# Shaping a Nanobody Against a Chagasin-Domain Protein

The target is a bacterial proteinase inhibitor I42 chagasin domain-containing protein: MLRRAIFLALLLAPPAQAAETLRLNPGASTTLRLKENLSTGYSWRLDTAASESLDRVAVSDGGHKRGAEMPGAPGEHVWIIKGVAPGAATIAFAYQRPWEPAPVETRRVEVVVAPR

The starting binder is a nanobody (VHH): DVQLVESGGGLVQPGGSLRLSCAASGFTSSSYFMGWFRQAPGKEREFIGGIFVSIGITYYAVSVKGRFTISRDNSKNTLYLQMNSLRPEDTAVYYCAAKYWYYSTSPGTFDYWGQGTLVTVSS

Computed backbone of the complex, before any changes:
Amino acid sequence: MLRRAIFLALLLAPPAQAAETLRLNPGASTTLRLKENLSTGYSWRLDTAASESLDRVAVSDGGHKRGAEMPGAPGEHVWIIKGVAPGAATIAFAYQRPWEPAPVETRRVEVVVAPR
Amino acid sequence: DVQLVESGGGLVQPGGSLRLSCAASGFTSSSYFMGWFRQAPGKEREFIGGIFVSIGITYYAVSVKGRFTISRDNSKNTLYLQMNSLRPEDTAVYYCAAKYWYYSTSPGTFDYWGQGTLVTVSS
């Protein structure tokens, strides 16, 4: 008789912000702005592995927009999200350094592209 | 195809200066990150600094901040590492590396590496 206690290794993911839902007609676009400070090495990236149904949308890098006119001031990463095909998609973003494997923050955005 | 070629390594006295170059070719967009790494004998490869290419913002590891400067020629795909106030502990093979960043599926790893250039700081 070998009853082994199950130790659940709980990996604590970074805190995710509340999900945001966007509703788009096919062909329509919107912008999403995510705060970032590039002088720290942290930047937002699209996390395709954590995203779902990305064929329903087109996600484009709109670039970094500087906030204050001061060295090292934070800004925003601008993302352009376009409805492509009817259905639901989940877009996941990760805030991390390009040379480090783990994010320090994640963001999920739900997108519903309307029927035509 | 992306290729990275480093140059400018050599022997320099402590306190001296040296400038490394990394000629880059084959990128299809400016949405990439370029970095400098180094590996001293018997040690693991160390990230020392890099640049978000599309916007020109740089980051430096604490070990080199204030002594090393990263810049890029706007008219060329060439990354520079200006190394000042060199110390014997800066002796290493220096590598240029790059990755597409904003759509990357392999965070924390770099897809493109140069062959390295040796820097020796010795009296």

The site includes the target's helical L38 to T40, strands carrying S43 to L46, D61 and Q96, and a loop displaying P98 and W99. The nanobody sets CDR2 against the helical patch and CDR3 along the strands, while several of its aromatic side chains meet the loop. Numbering is sequential along each chain and follows no antibody scheme.

All structures and binding outcomes here are computational estimates, and none has been measured. Each mutant is made from the best design so far, called the parent.

## 1. P107S and F110Y

Problem: In the binder's CDR3, P107 rests against target R45, and F110 against target P98 and W99. What happens when P107S and F110Y bring a hydroxyl to each position?

Solution: The pair is predicted to be tolerated, and the parent stays. S107 only grazes the target, while Y110 keeps the old ring's partners. Binder S104 gains backbone hydrogen bonds with target L46 and T48, which may offset contact lost elsewhere.

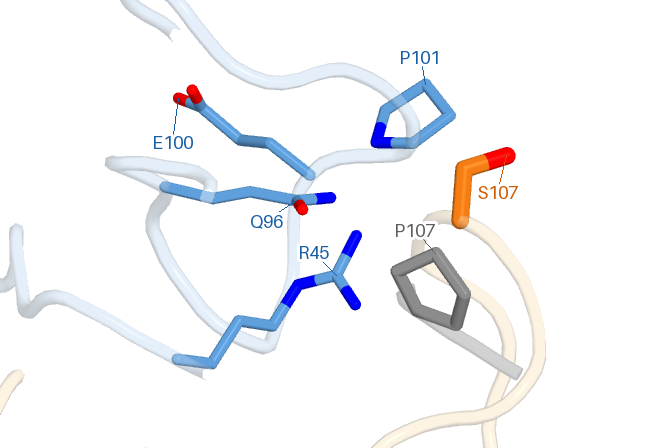
P107S is shown with the old side chain in gray, the new one in orange, and target R45, Q96, E100 and P101 in blue. Each close-up shows one of several predicted models, with close polar atoms joined by dashes; the text counts only contacts that most of the models share.

## 2. F110Y

Problem: How does F110Y fare alone, where the binder's phenylalanine meets target P98 and W99?

Solution: Predicted affinity is far lower, so the parent is kept. The mutant yields no reliable bound arrangement, and contacts therefore cannot explain the drop. Since the replacement is tolerated beside P107S, its effect may depend on the surrounding loop.

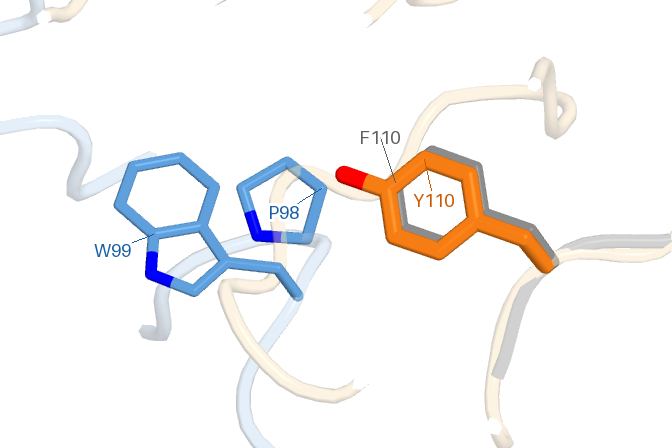
F110Y appears beside target P98 and W99, with the mutant superimposed on the parent's pose.

## 3. P107T

Problem: P107T exchanges the binder's rigid proline, which touches target R45, for a small polar residue. Does the ring matter?

Solution: Predicted affinity is essentially unchanged, and the parent remains. T107 makes no lasting contact, but binder Y103 and S104 gain hydrogen bonds to the target's strands, perhaps in compensation.

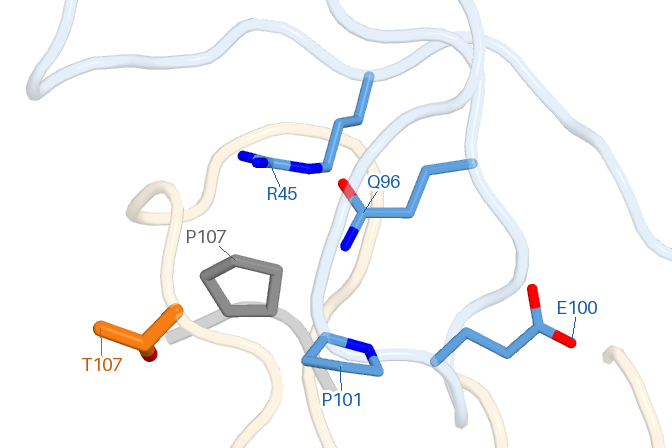
P107T is drawn with target R45, Q96, E100 and P101.

## 4. Y103S and P107L

Problem: Binder Y103 lies on target L46 and D61 and hydrogen-bonds to the D61 backbone, while binder P107 meets target R45. What follows from Y103S with P107L?

Solution: This mutant is predicted to be damaging and is dropped. S103 has no steady partner, L107 merely brushes the target, and binder W101 loses target Q96 and R97. Other replacements at 107 are tolerated, so losing the large side chain at 103 is the likelier cause, though it is not isolated.

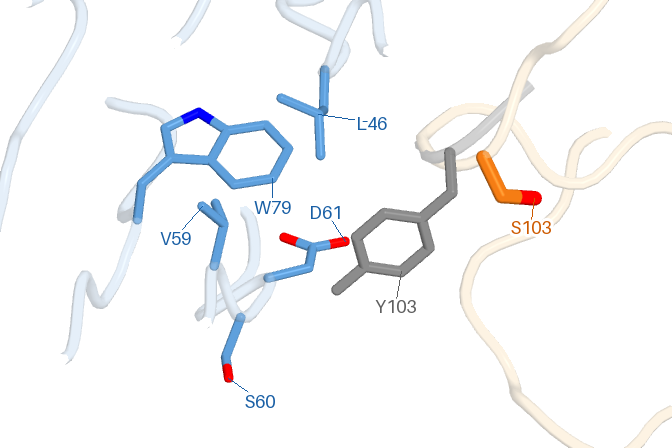
Y103S is shown with target L46, V59, S60, D61 and W79.

## 5. K99P and G108Y

Problem: In CDR3, binder K99 touches target P98 and hydrogen-bonds to its backbone, and binder G108 skims the target loop from P98 to P101. What do K99P and G108Y do together?

Solution: They are predicted to be tolerated, leaving the parent in place. P99 loses steady contact, and Y108 leans on target R45, while binder W101 gives up target R45, Q96 and R97. The new ring may make up for those losses.

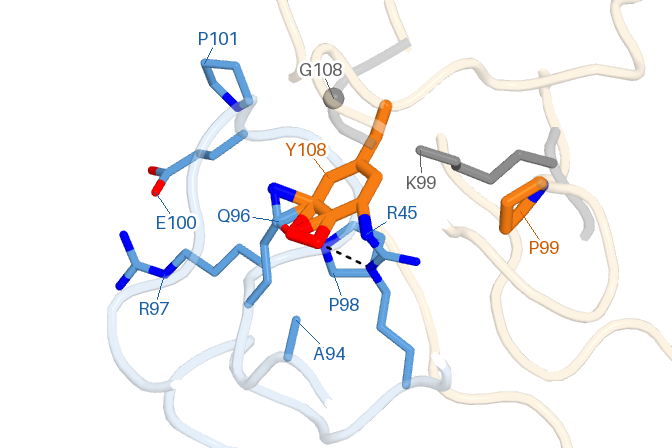
G108Y and K99P appear with target R45, Q96, R97, P98 and P101.

## 6. Y59R

Problem: In CDR2, binder Y59 covers target T40, G41 and W99 and hydrogen-bonds to target R97. How does the site respond to the long, cationic side chain of Y59R?

Solution: The replacement is predicted to be severely damaging and is discarded. R59 hydrogen-bonds to the backbone of target L38 and S39 and still reaches G41 and W99, but loses T40 and R97. Arginine probably fits this surface less well than an aromatic ring, and its charge may be unwelcome near target R97.

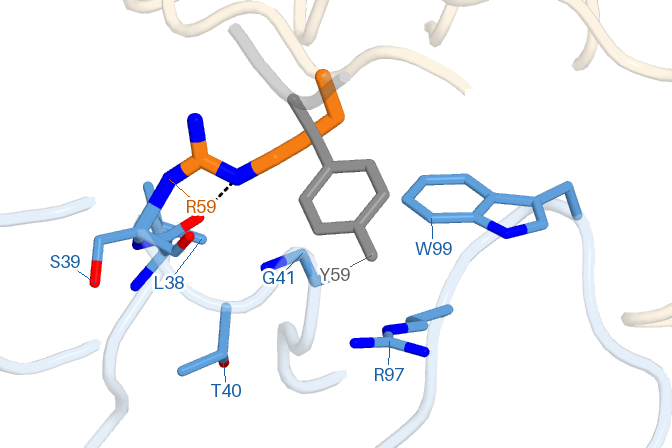
Y59R is drawn among target L38, S39, T40, G41, R97 and W99.

## 7. W101Y and G108R

Problem: Binder W101, in CDR3, spreads over target R45, Q96, R97 and P98, and binder G108 lightly touches the target loop. What is the effect of W101Y with G108R?

Solution: The mutant has lower predicted affinity, and the parent stands. Y101 contacts only target S43, R108 meets target P101, and binder Y103 lets go of target D61. Tyrosine may be too small to stand in for the indole, although either replacement could be responsible.

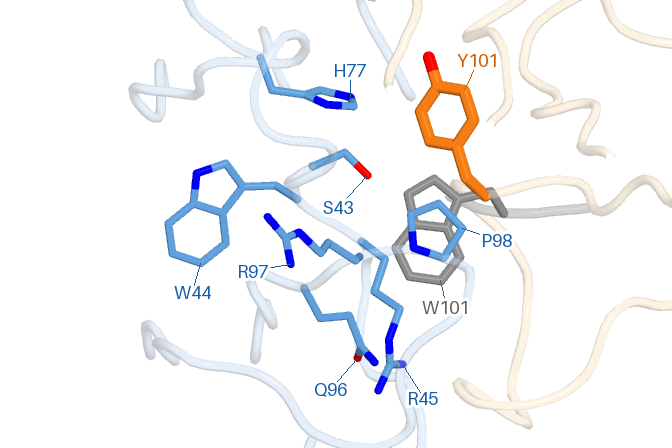
W101Y is shown with target S43, R45, Q96, R97 and P98.

## 8. G108S

Problem: Binder G108 sits just within reach of target P98 to P101. What comes of giving it a small side chain through G108S?

Solution: Predicted affinity is lower, so glycine stays. S108 rests on target P101 and binder W101 gains a hydrogen bond to target S43, neither of which explains a loss. Glycine may suit the backbone shape here, though tyrosine is tolerated when K99P also alters the loop.

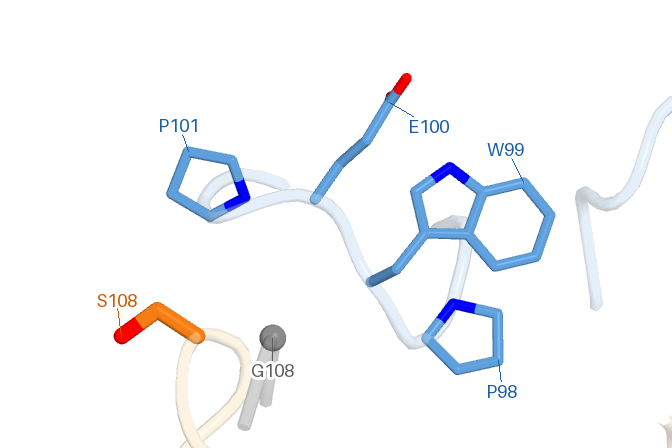
G108S appears beside target P98, W99, E100 and P101.

## 9. Y59H

Problem: Y59H puts an imidazole where the binder's tyrosine contacts target T40, G41, W99 and R97. Is that a gain, a loss or neither?

Solution: Histidine is predicted to be tolerated, without displacing the parent. H59 holds target T40, G41 and W99 and hydrogen-bonds to the backbone of target S39 in place of R97. Compared with arginine, this suggests that an aromatic ring matters more than a particular hydrogen bond.

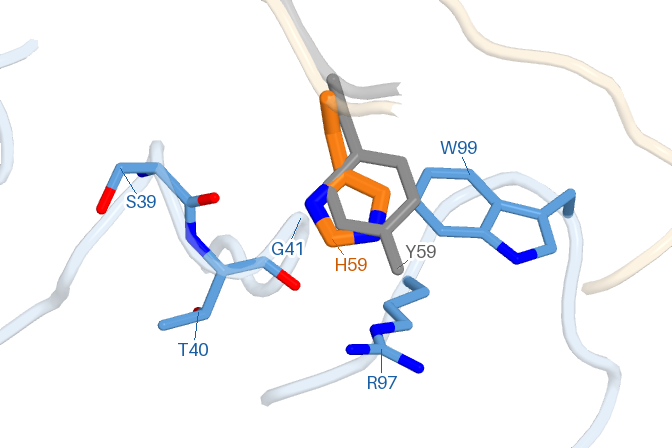
Y59H is drawn with target S39, T40, G41, R97 and W99.

## 10. S104W

Problem: Binder S104, in CDR3, hydrogen-bonds to target R45 through its own backbone. What does the bulk of S104W change?

Solution: Predicted affinity stays about level, and the parent is retained. W104 finds no consistent contact, which suggests that the side chain points away from the target and the old bond is dispensable.

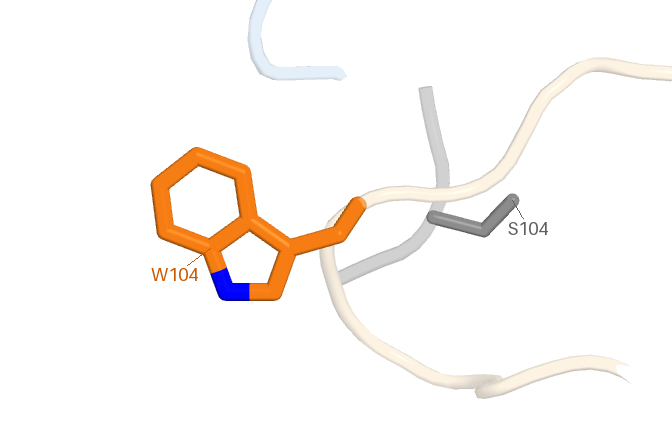
S104W is shown with no target residue near enough to draw.

## 11. F52L

Problem: Binder F52, in CDR2, sits against target L38, G41, S43 and P98. What happens when F52L makes it aliphatic?

Solution: The replacement is predicted to be advantageous, and this mutant becomes the parent. L52 itself only grazes the target, but binder W101 gains a hydrogen bond to target S43, and binder Y103 reaches target W79. The benefit may come from CDR3 settling differently, though the S43 bond alone is insufficient, since G108S also produces it.

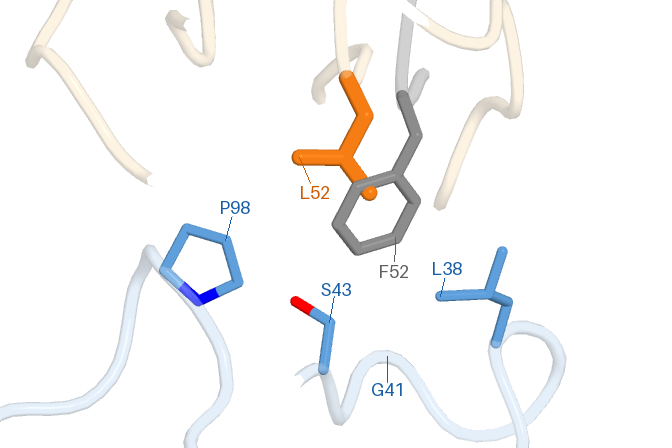
F52L appears with target L38, G41, S43 and P98.

## 12. F33M and I55V

Problem: Binder F33, in CDR1, presses on target P98 and W99, and binder I55, in CDR2, on target L38. How do the hydrophobic replacements F33M and I55V fare?

Solution: Together they are predicted to be strongly damaging, and neither is kept. Both new residues retain their partners, but binder F110 loses target P98 and binder Y103 loses target S60. The ring at 33 may support neighbouring contacts, although the shorter valine could also contribute.

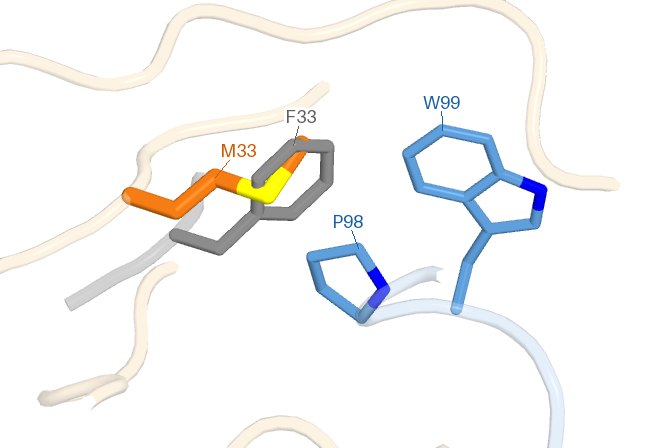
F33M is drawn against target P98 and W99.

## 13. Y103M and P107G

Problem: Binder Y103 now covers target L46, S60, D61 and W79 and hydrogen-bonds to the D61 backbone, while binder P107 touches target R45. What results from Y103M with P107G?

Solution: Predicted affinity is higher, and both replacements pass into the parent. M103 gives up the hydrogen bond but keeps the other contacts and adds target V59. The G107 backbone hydrogen-bonds to target Q96. Flexible methionine may mould to this largely hydrophobic patch, and glycine may let the loop approach, but their contributions cannot be separated.

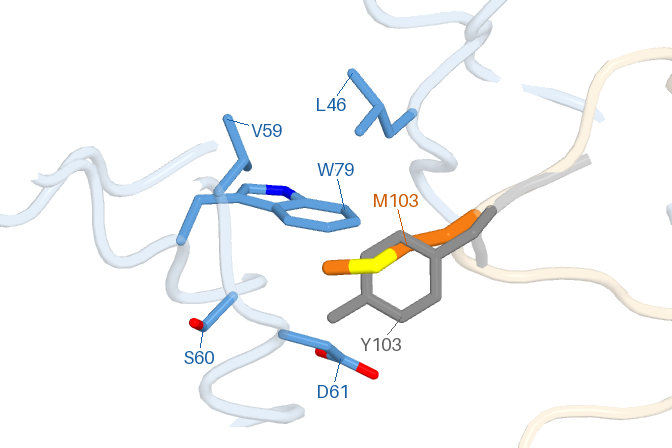
Y103M is shown among target L46, V59, S60, D61 and W79.

## 14. Y59Q and K99V

Problem: In this parent, binder Y59 contacts target G41 and W99 and hydrogen-bonds to the target's L38 backbone, and binder K99 bonds to the target's P98 backbone. Where do Y59Q and K99V lead?

Solution: They lead to much lower predicted affinity and are set aside. Q59 still touches target G41 and W99, but those hydrogen bonds vanish, as does the one from binder G107 to target Q96. Mutant 5 tolerates losing K99, so suspicion falls on the missing ring at 59, without clearing valine.

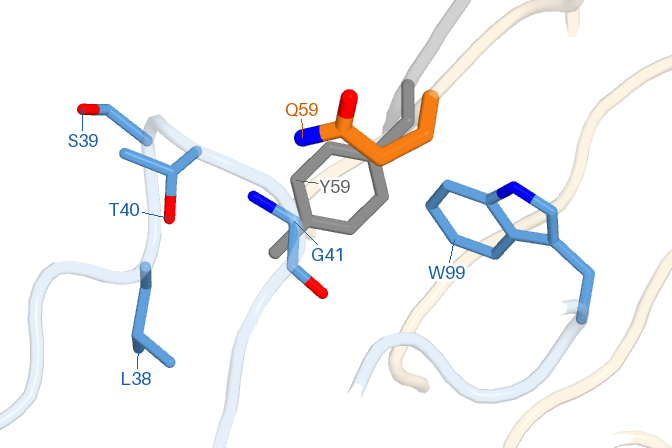
Y59Q appears with target L38, S39, T40, G41 and W99.

## 15. Y59A

Problem: Y59A leaves a methyl group where the binder's tyrosine engages target L38, G41 and W99. What is the consequence?

Solution: Alanine is predicted to be highly damaging, and the parent is unchanged. A59 reaches only target W99, and binder F110 comes away from target P98 and W99. The ring at 59 seems to help seat the binder around this whole loop.

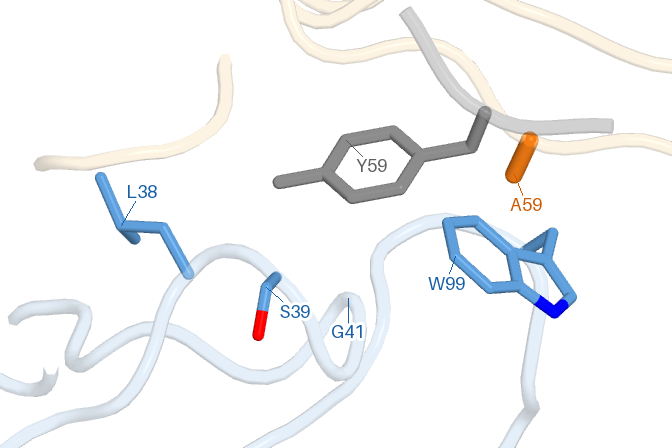
Y59A is drawn with target L38, S39, G41 and W99.

## 16. L52W and Y102G

Problem: Binder L52 now just brushes target P98. Binder Y102, in CDR3, lies on target D61 and H77 and shares a backbone hydrogen bond with target L46. What happens when L52W enlarges one side chain and Y102G removes the other?

Solution: The combination is predicted to be advantageous and becomes the parent. W52 spans target L38, G41, S43 and P98 and hydrogen-bonds to the L38 backbone, which binder Y59 releases. G102 keeps the bond with target L46, which needs no side chain. The indole plausibly helps by combining a broad surface with a hydrogen-bond donor, but neither replacement is tested alone.

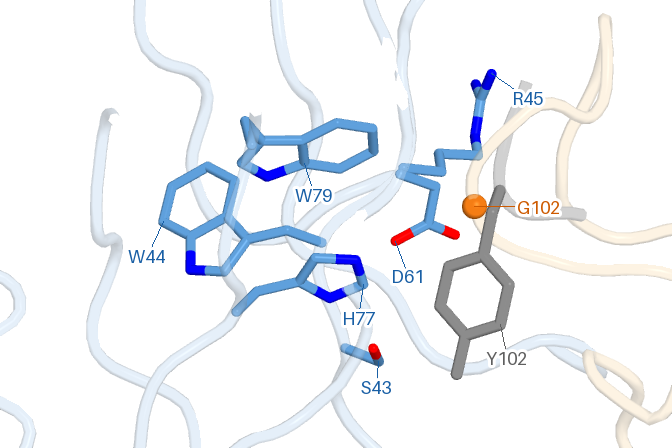
Y102G is shown with target S43, W44, R45, D61, H77 and W79.

## What the target wants from a binder

The best design overall is mutant 16: DVQLVESGGGLVQPGGSLRLSCAASGFTSSSYFMGWFRQAPGKEREFIGGIWVSIGITYYAVSVKGRFTISRDNSKNTLYLQMNSLRPEDTAVYYCAAKYWGMSTSGGTFDYWGQGTLVTVSS

It differs from the start by F52W, Y102G, Y103M and P107G. Its predicted affinity is far higher, and its interface is modelled with confidence.

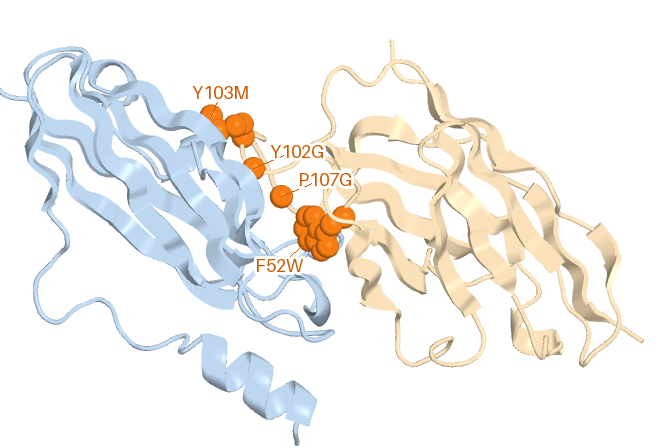
The final complex shows the target in pale blue and the binder in pale orange, with side chains that differ from the start as orange spheres.

The predictions favor an aromatic surround for target P98 and W99, supplied by binder F33, F37, F47, Y59 and F110. The evidence is clearest at 59, where tyrosine or histidine serves and every mutant without a ring fares far worse. At binder 52, size alone is no guide: leucine improves on phenylalanine, and tryptophan paired with G102 improves further.

Along the target's strands, the favored binder has a broad W101, a backbone hydrogen bond from 102, and a long hydrophobic side chain at 103 against target L46 and W79. Binder 104 and 107 appear permissive, while glycine is the safest choice at 108, whose backbone bonds with target P98 and E100 in the final model.

The predictions argue against arginine or alanine at binder 59, and against G108S or F110Y alone. With less certainty, because these replacements come in pairs, they also discourage removing the binder's ring at 33, shrinking W101 or cutting 103 down to serine.